# Binder side chains against a small enzyme domain: a residue-by-residue notebook

Target, the C-terminal domain of an AMP-binding enzyme from Pseudomonadota: MSLFEEGGYINRLPARRSLAVLIEHNAIAQCAVIGVNDERMGEVGCAYIVRIPDQTIDDAELISWCRTRMANYKVPRYVRFIDQMPVNASNKIIKAQLSDHFSAQMDVV
Starting binder, a 70-residue minibinder: SNEAAREALRALEIVLSDPNPSASDLRRARSAFEDLADRAEDGDPIEEAGVSFFGLVQLIDLVEDKLDAQ

This is the structural model for those sequences.
Amino acid sequence: MSLFEEGGYINRLPARRSLAVLIEHNAIAQCAVIGVNDERMGEVGCAYIVRIPDQTIDDAELISWCRTRMANYKVPRYVRFIDQMPVNASNKIIKAQLSDHFSAQMDVV
Amino acid sequence: SNEAAREALRALEIVLSDPNPSASDLRRARSAFEDLADRAEDGDPIEEAGVSFFGLVQLIDLVEDKLDAQ
């Protein structure tokens, strides 16, 4: 009776609590958190951020801010800034396009 | 590494399967995952069948919901 052995993968859960914390930051207009590949940890969180106009927060500042407000393992391992979220005709964020953006920007290590 | 991931999953399964988990069991599940996360930060590889590290983080949201309900 293992939740993790029957049927393979458990369906992906949203990054609910991390997202709720991120959106409280005064410099953030919109955010999304996706899972991205990481050689060391398999899959980790990447926060995609649209900044409020005239705000200049960078990734290190945002990560440090998150560390004071959530458990370390919930802090996104990557942060990316974009000018607007990719949305479909219903104004829903297209997470696949965020994943493509991440893959295109990832430096080979 | 493999043992830490299995312990975290075992502890999570215990509390998520239980209709009335104790606060002690819930905190144990969270602590087991925190140990796994610390090992990953130290460079230990993390592998577990069917569940990624990001997936484990999202499962911890459920544990915290149950703790908040205590």

All poses and outcomes below were computed; nobody has tested at the bench whether any of these proteins binds.

## The site and the starting contacts

The binder is a bundle of three helices. In the starting model, helix 1 put L9, L12 and E13 against the target's F4. Helix 2 set F33, E34 and A37 against the target's Y73, while the binder's E41 formed a salt bridge with the target's R77.

The loop before helix 3 brought V51 to the target's F4 and S52 to its E43, with a hydrogen bond to the latter. Helix 3 supplied the longest stretch of contact. Its F53 lay on the target's M41 and Y73, and F54 sat among the strand residues V33, I34, G35, E43, V44 and G45. Further along, L59 covered the target's F4, I10 and L13. The acidic residues D61, E64, D65 and D68 faced a basic patch formed by the target's R16, R17 and K74.

Each variant below carried one swap and was compared with the parent sequence, meaning the best design up to that point.

## Helix 1, facing F4

The first variant carried L12R, in helix 1. It is predicted to bind about as well as the parent sequence, which was kept. The binder's L12 had rested on the target's F4, whereas R12 found no lasting partner. The neighboring L9 and E13 also let go of F4, and F33 left Y73. In exchange, the binder's E34 gained a hydrogen bond to Y73, and Q58 gained one to the backbone of the target's L13. These gains may have offset the losses.

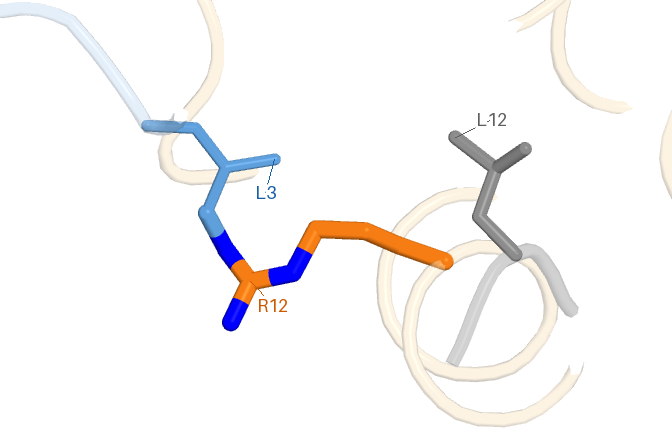
Close-up of L12R with the old side chain in gray, the new one in orange and the target's L3 in blue, the old binder laid onto the new pose. Dashes in these pictures mark polar contacts in a single prediction; the discussion ignores those that don't recur across predictions.

The next variant carried A11F, one residue earlier in the same helix. No real change in affinity is expected, and the parent sequence stayed. Neither A11 nor F11 held any target residue, so a large aromatic ring here probably had nothing to press against. Contacts shifted elsewhere: the binder's E34 again gained a hydrogen bond to Y73, while a backbone hydrogen bond to the target's R40 passed from A40 to E41.

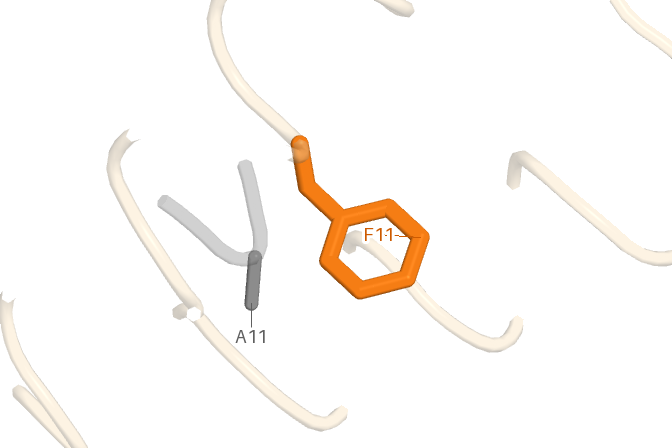
Close-up of A11F, where no target residue is close enough to be drawn.

## Helix 3, from its first turn to its middle

L59F was made in the middle of helix 3. This variant is predicted to bind worse, so L59 remained. In the parent sequence, L59 lay against the target's F4, I10 and L13, all nonpolar. Phenylalanine is nonpolar too, which makes its greater bulk the likelier problem. The model did not settle on a firm placement for it, so its new contacts cannot be read.

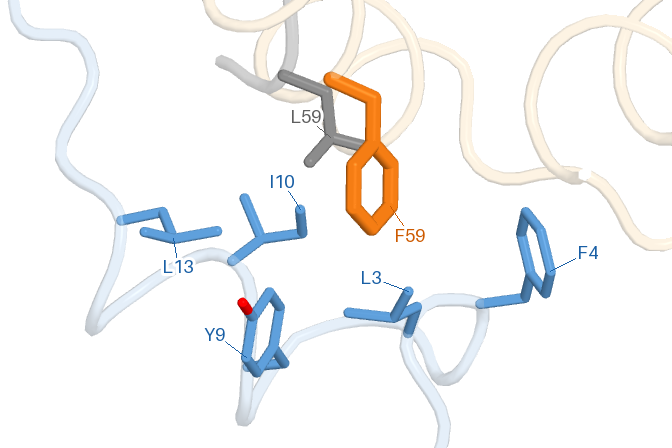
Close-up of L59F, with the target's L3, F4, Y9, I10 and L13 drawn.

F53L came at the start of the same helix. The swap is expected to reduce affinity, and it was dropped. The binder's F53 had covered the target's M41 and Y73. Leucine keeps the nonpolar character but loses the flat aromatic ring, which may be what this spot beside a tyrosine and a methionine needs. The variant's own pose was too uncertain to show more.

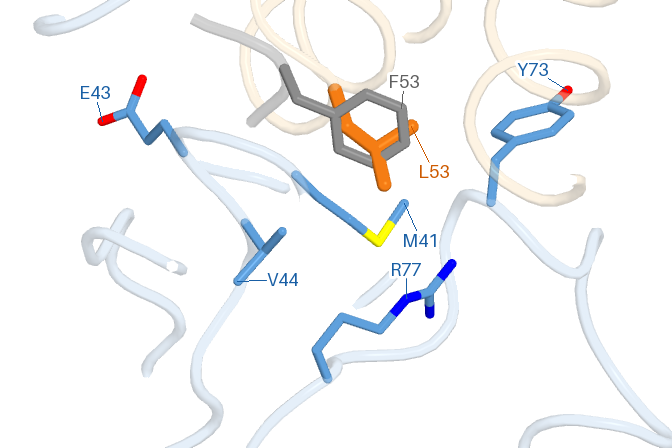
Close-up of F53L, with the target's M41, E43, V44, Y73 and R77 drawn.

## Helix 1 again, and the loop beside E43

E13Q returned to helix 1. Predicted binding was essentially unchanged, and the parent sequence carried on. Both E13 and Q13 lay against the target's F4. The two side chains are nearly the same size and differ mainly in charge, so the negative charge seems to matter little here.

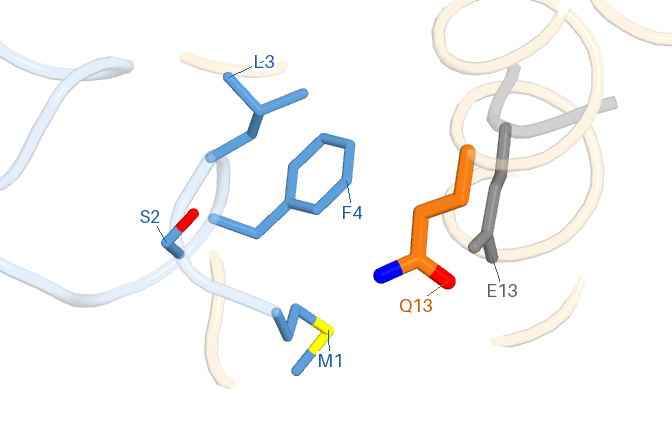
Close-up of E13Q, with the target's M1, S2, L3 and F4 drawn.

S52D was placed in the loop leading into helix 3. This variant is predicted to bind much worse, and S52 was retained. The binder's S52 had touched the target's E43 and formed a hydrogen bond with it. Aspartate would bring a second negative charge up to that glutamate, and repulsion between them is a likely reason for the drop. No dependable pose came out for D52.

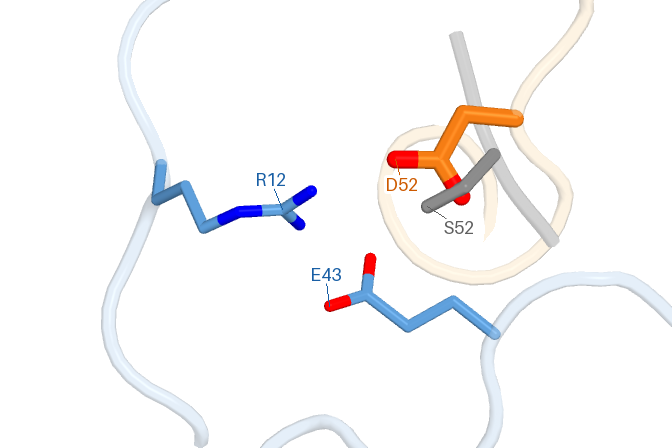
Close-up of S52D, with the target's R12 and E43 drawn and the variant laid onto the earlier design's pose.

## Around Y73 and the basic patch

E34M lay in helix 2. It is predicted to bind worse than the parent sequence, which was left as it was. The binder's E34 had rested on the target's Y73. Methionine is about as long but has neither the charge nor the hydrogen-bonding ability of glutamate, so a polar group may be favored beside the tyrosine. With the variant's pose unsettled, that remains an inference.

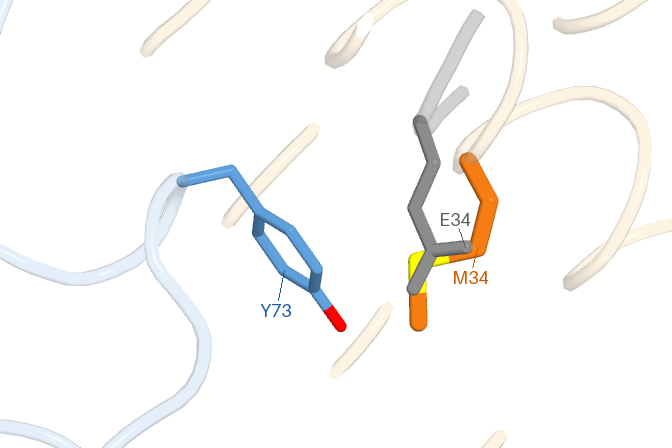
Close-up of E34M, with the target's Y73 drawn.

E64W was tried toward the end of helix 3. A large loss of affinity is expected, and E64 stayed in place. The binder's E64 had formed salt bridges with the target's R17 and K74. Tryptophan carries no charge and cannot replace them. The modelled position of W64 was not reliable.

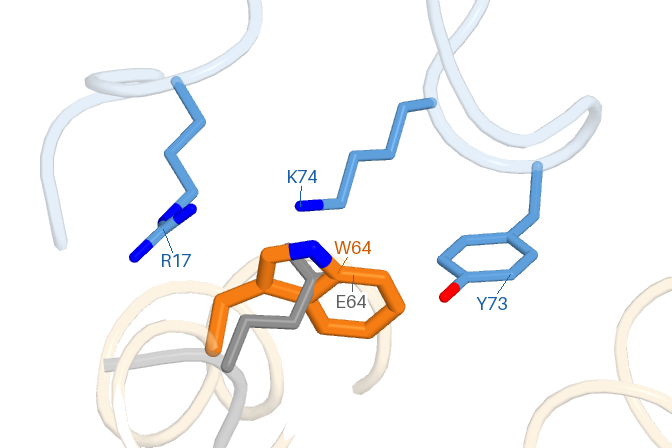
Close-up of E64W, with the target's R17, Y73 and K74 drawn and the variant laid onto the earlier design's pose.

L59E went back to the middle of helix 3. Much worse binding is predicted, and the swap was not kept. It would set a charged side chain among the target's F4, I10 and L13, which offer it no obvious partner. Here too, no trustworthy new contacts emerged.

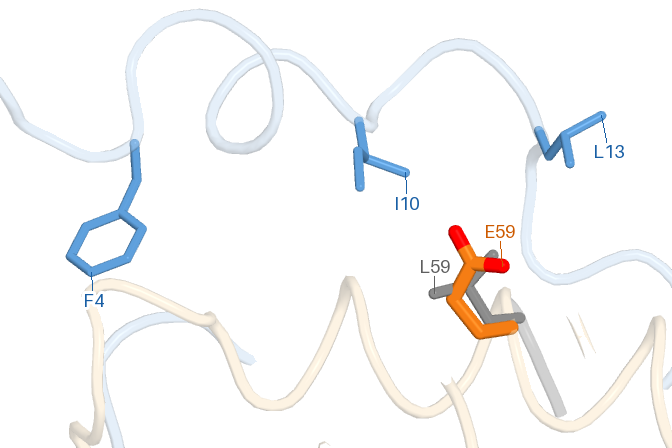
Close-up of L59E, with the target's F4, I10 and L13 drawn.

E64K reversed the charge at the position where tryptophan had been tried. It is also predicted to bind far worse, so the glutamate remained. Lysine would give up both salt bridges and add a positive charge beside the target's R17 and K74, where repulsion is likely. The model gave K64 no clear resting place.

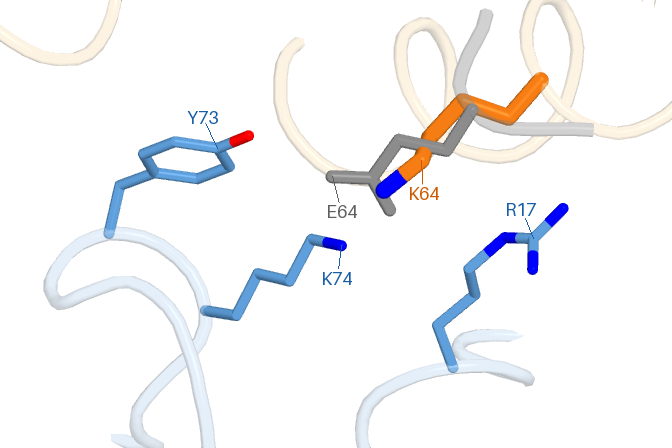
Close-up of E64K, with the target's R17, Y73 and K74 drawn.

A37S was a small change in helix 2. Even so, the variant is expected to bind less well, and A37 was kept. The binder's A37 had sat against the target's Y73. Serine adds only a hydroxyl group, which suggests that this tight spot favors a small nonpolar side chain. The uncertain pose leaves the cause open.

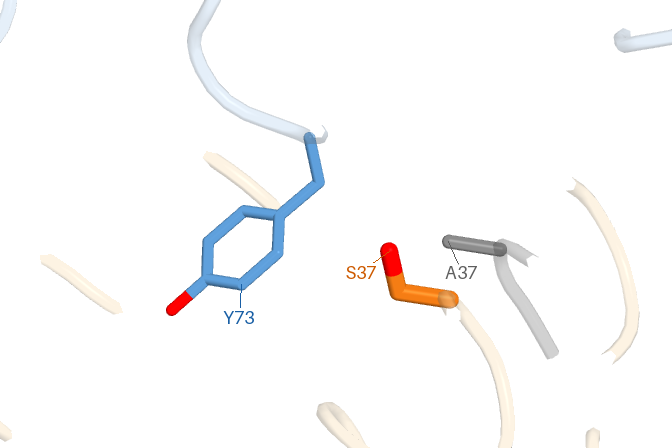
Close-up of A37S, with the target's Y73 drawn.

## The rim: helix 1, the basic patch and Y73

L9R was made near the start of helix 1. It is predicted to bind better, and R9 was carried forward in a new parent sequence. The binder's L9 had touched the target's F4, but R9 held nothing steadily, so its own contacts do not explain the gain. Elsewhere, the binder's E41 came to rest on the target's N72 and formed a hydrogen bond to the backbone of Y73. E34 gained a hydrogen bond to Y73 as well, but that had also appeared in two variants with no predicted gain.

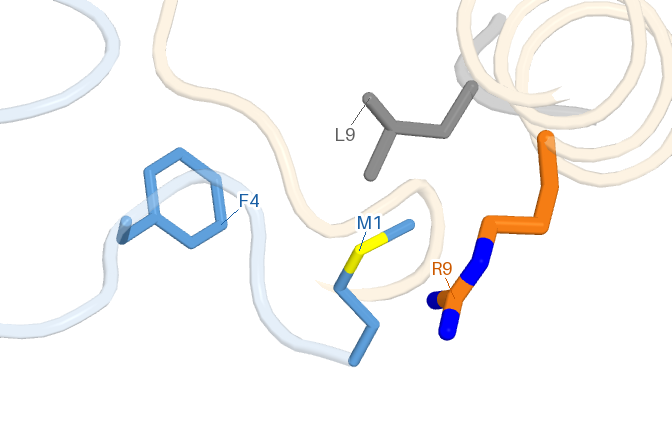
Close-up of L9R, with the target's M1 and F4 drawn.

D61Y, in helix 3, was built on the R9 parent. This variant is predicted to bind better again, and Y61 joined R9 in the parent sequence. The binder's D61 had formed a salt bridge with the target's K74 and a hydrogen bond to the backbone of R16, besides touching A15 and R17. Y61 gave up the charge and lay across the target's R17, S18 and K74. The broad aromatic surface may more than repay the lost salt bridge.

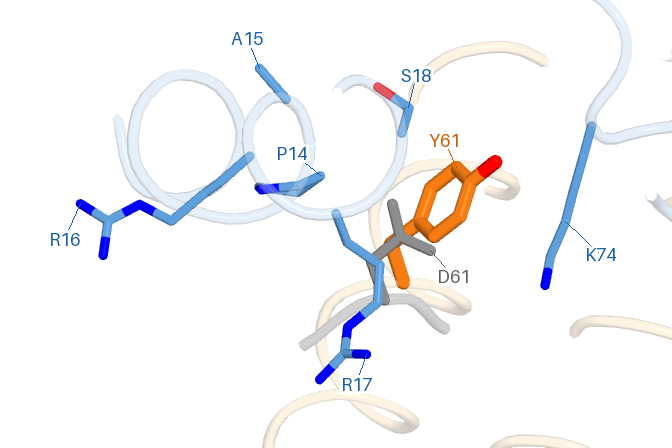
Close-up of D61Y, with the target's P14, A15, R16, R17, S18 and K74 drawn.

A11F was then repeated on this newer parent sequence. Once more, predicted affinity hardly moved, and A11 was kept. As before, neither side chain reached the target, which fits the flat result.

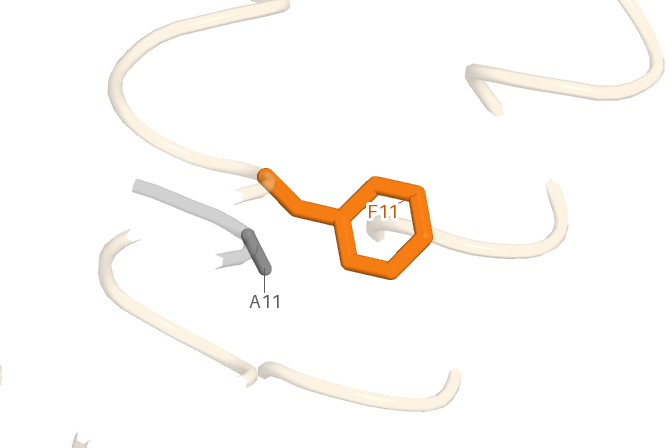
Close-up of A11F on the newer parent sequence, where no target residue is close enough to be drawn.

L59H was another swap in the middle of helix 3. It is predicted to bind far worse, and the leucine stayed. In this parent sequence, L59 only grazed the target's I10, so the lost contact looks too small to account for the drop. Histidine's polarity in nonpolar surroundings is a possible reason, but its pose was not clear enough to check.

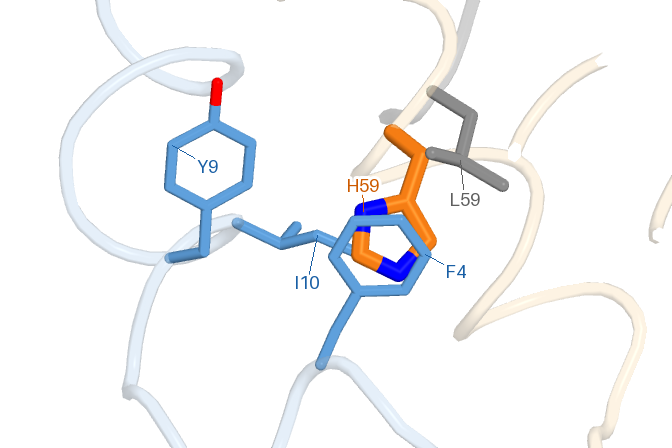
Close-up of L59H, with the target's F4, Y9 and I10 drawn and the variant laid onto the earlier design's pose.

D38Y was made in helix 2. A large gain in affinity is expected, and Y38 was carried forward. The binder's D38 had come only marginally near the target's Y73, whereas Y38 lay firmly against it. The added aromatic contact is a plausible reason. There were small costs: the binder's L12 lost its contact with the target's L3, and its R30 came close to K74, which has the same charge.

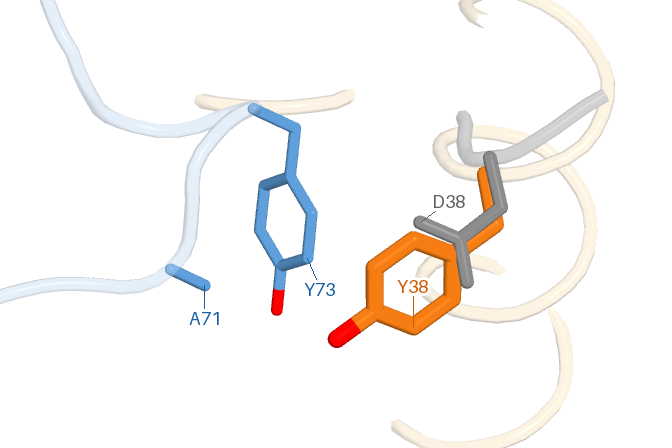
Close-up of D38Y, with the target's A71 and Y73 drawn.

## The best design and what this target wants

The best design carries L9R, D61Y and D38Y, and is predicted to bind far better than the starting binder.

Final binder: SNEAAREARRALEIVLSDPNPSASDLRRARSAFEDLAYRAEDGDPIEEAGVSFFGLVQLIYLVEDKLDAQ

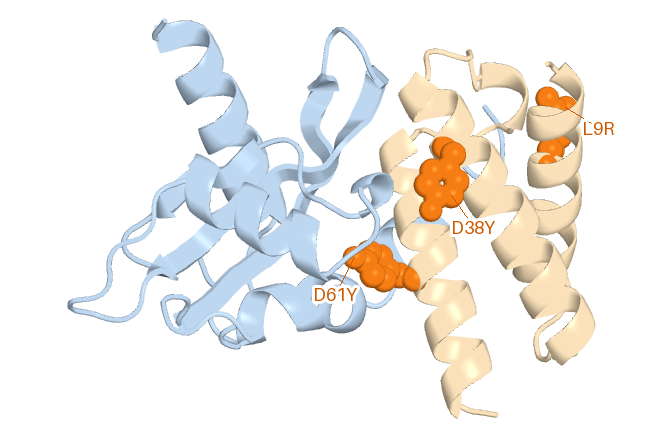
The whole final complex, with the target in pale blue, the binder in pale orange and the side chains that differ from the start as orange spheres.

The predictions favor a binder that surrounds the target's Y73. Phenylalanine at 53 did better than leucine, alanine at 37 better than serine, and glutamate at 34 better than methionine. Tyrosine at 38 brought the largest predicted gain.

At the basic patch, position 64 wants a negative charge, since both tryptophan and lysine were predicted to be far worse. Position 61 differs: tyrosine beat aspartate there, with E64 and D68 still pairing with K74 and R17. Position 59 wants leucine, because phenylalanine, glutamate and histidine all fell short.

Next to the target's E43, serine at 52 is favored and an added negative charge is best avoided. Helix 1 is more forgiving. Positions 11, 12 and 13 each accepted the swap tried, and arginine helped at 9 for reasons the contacts leave unclear. F54 makes broad contact with the target's strands, but it was never varied, so its importance is only presumed.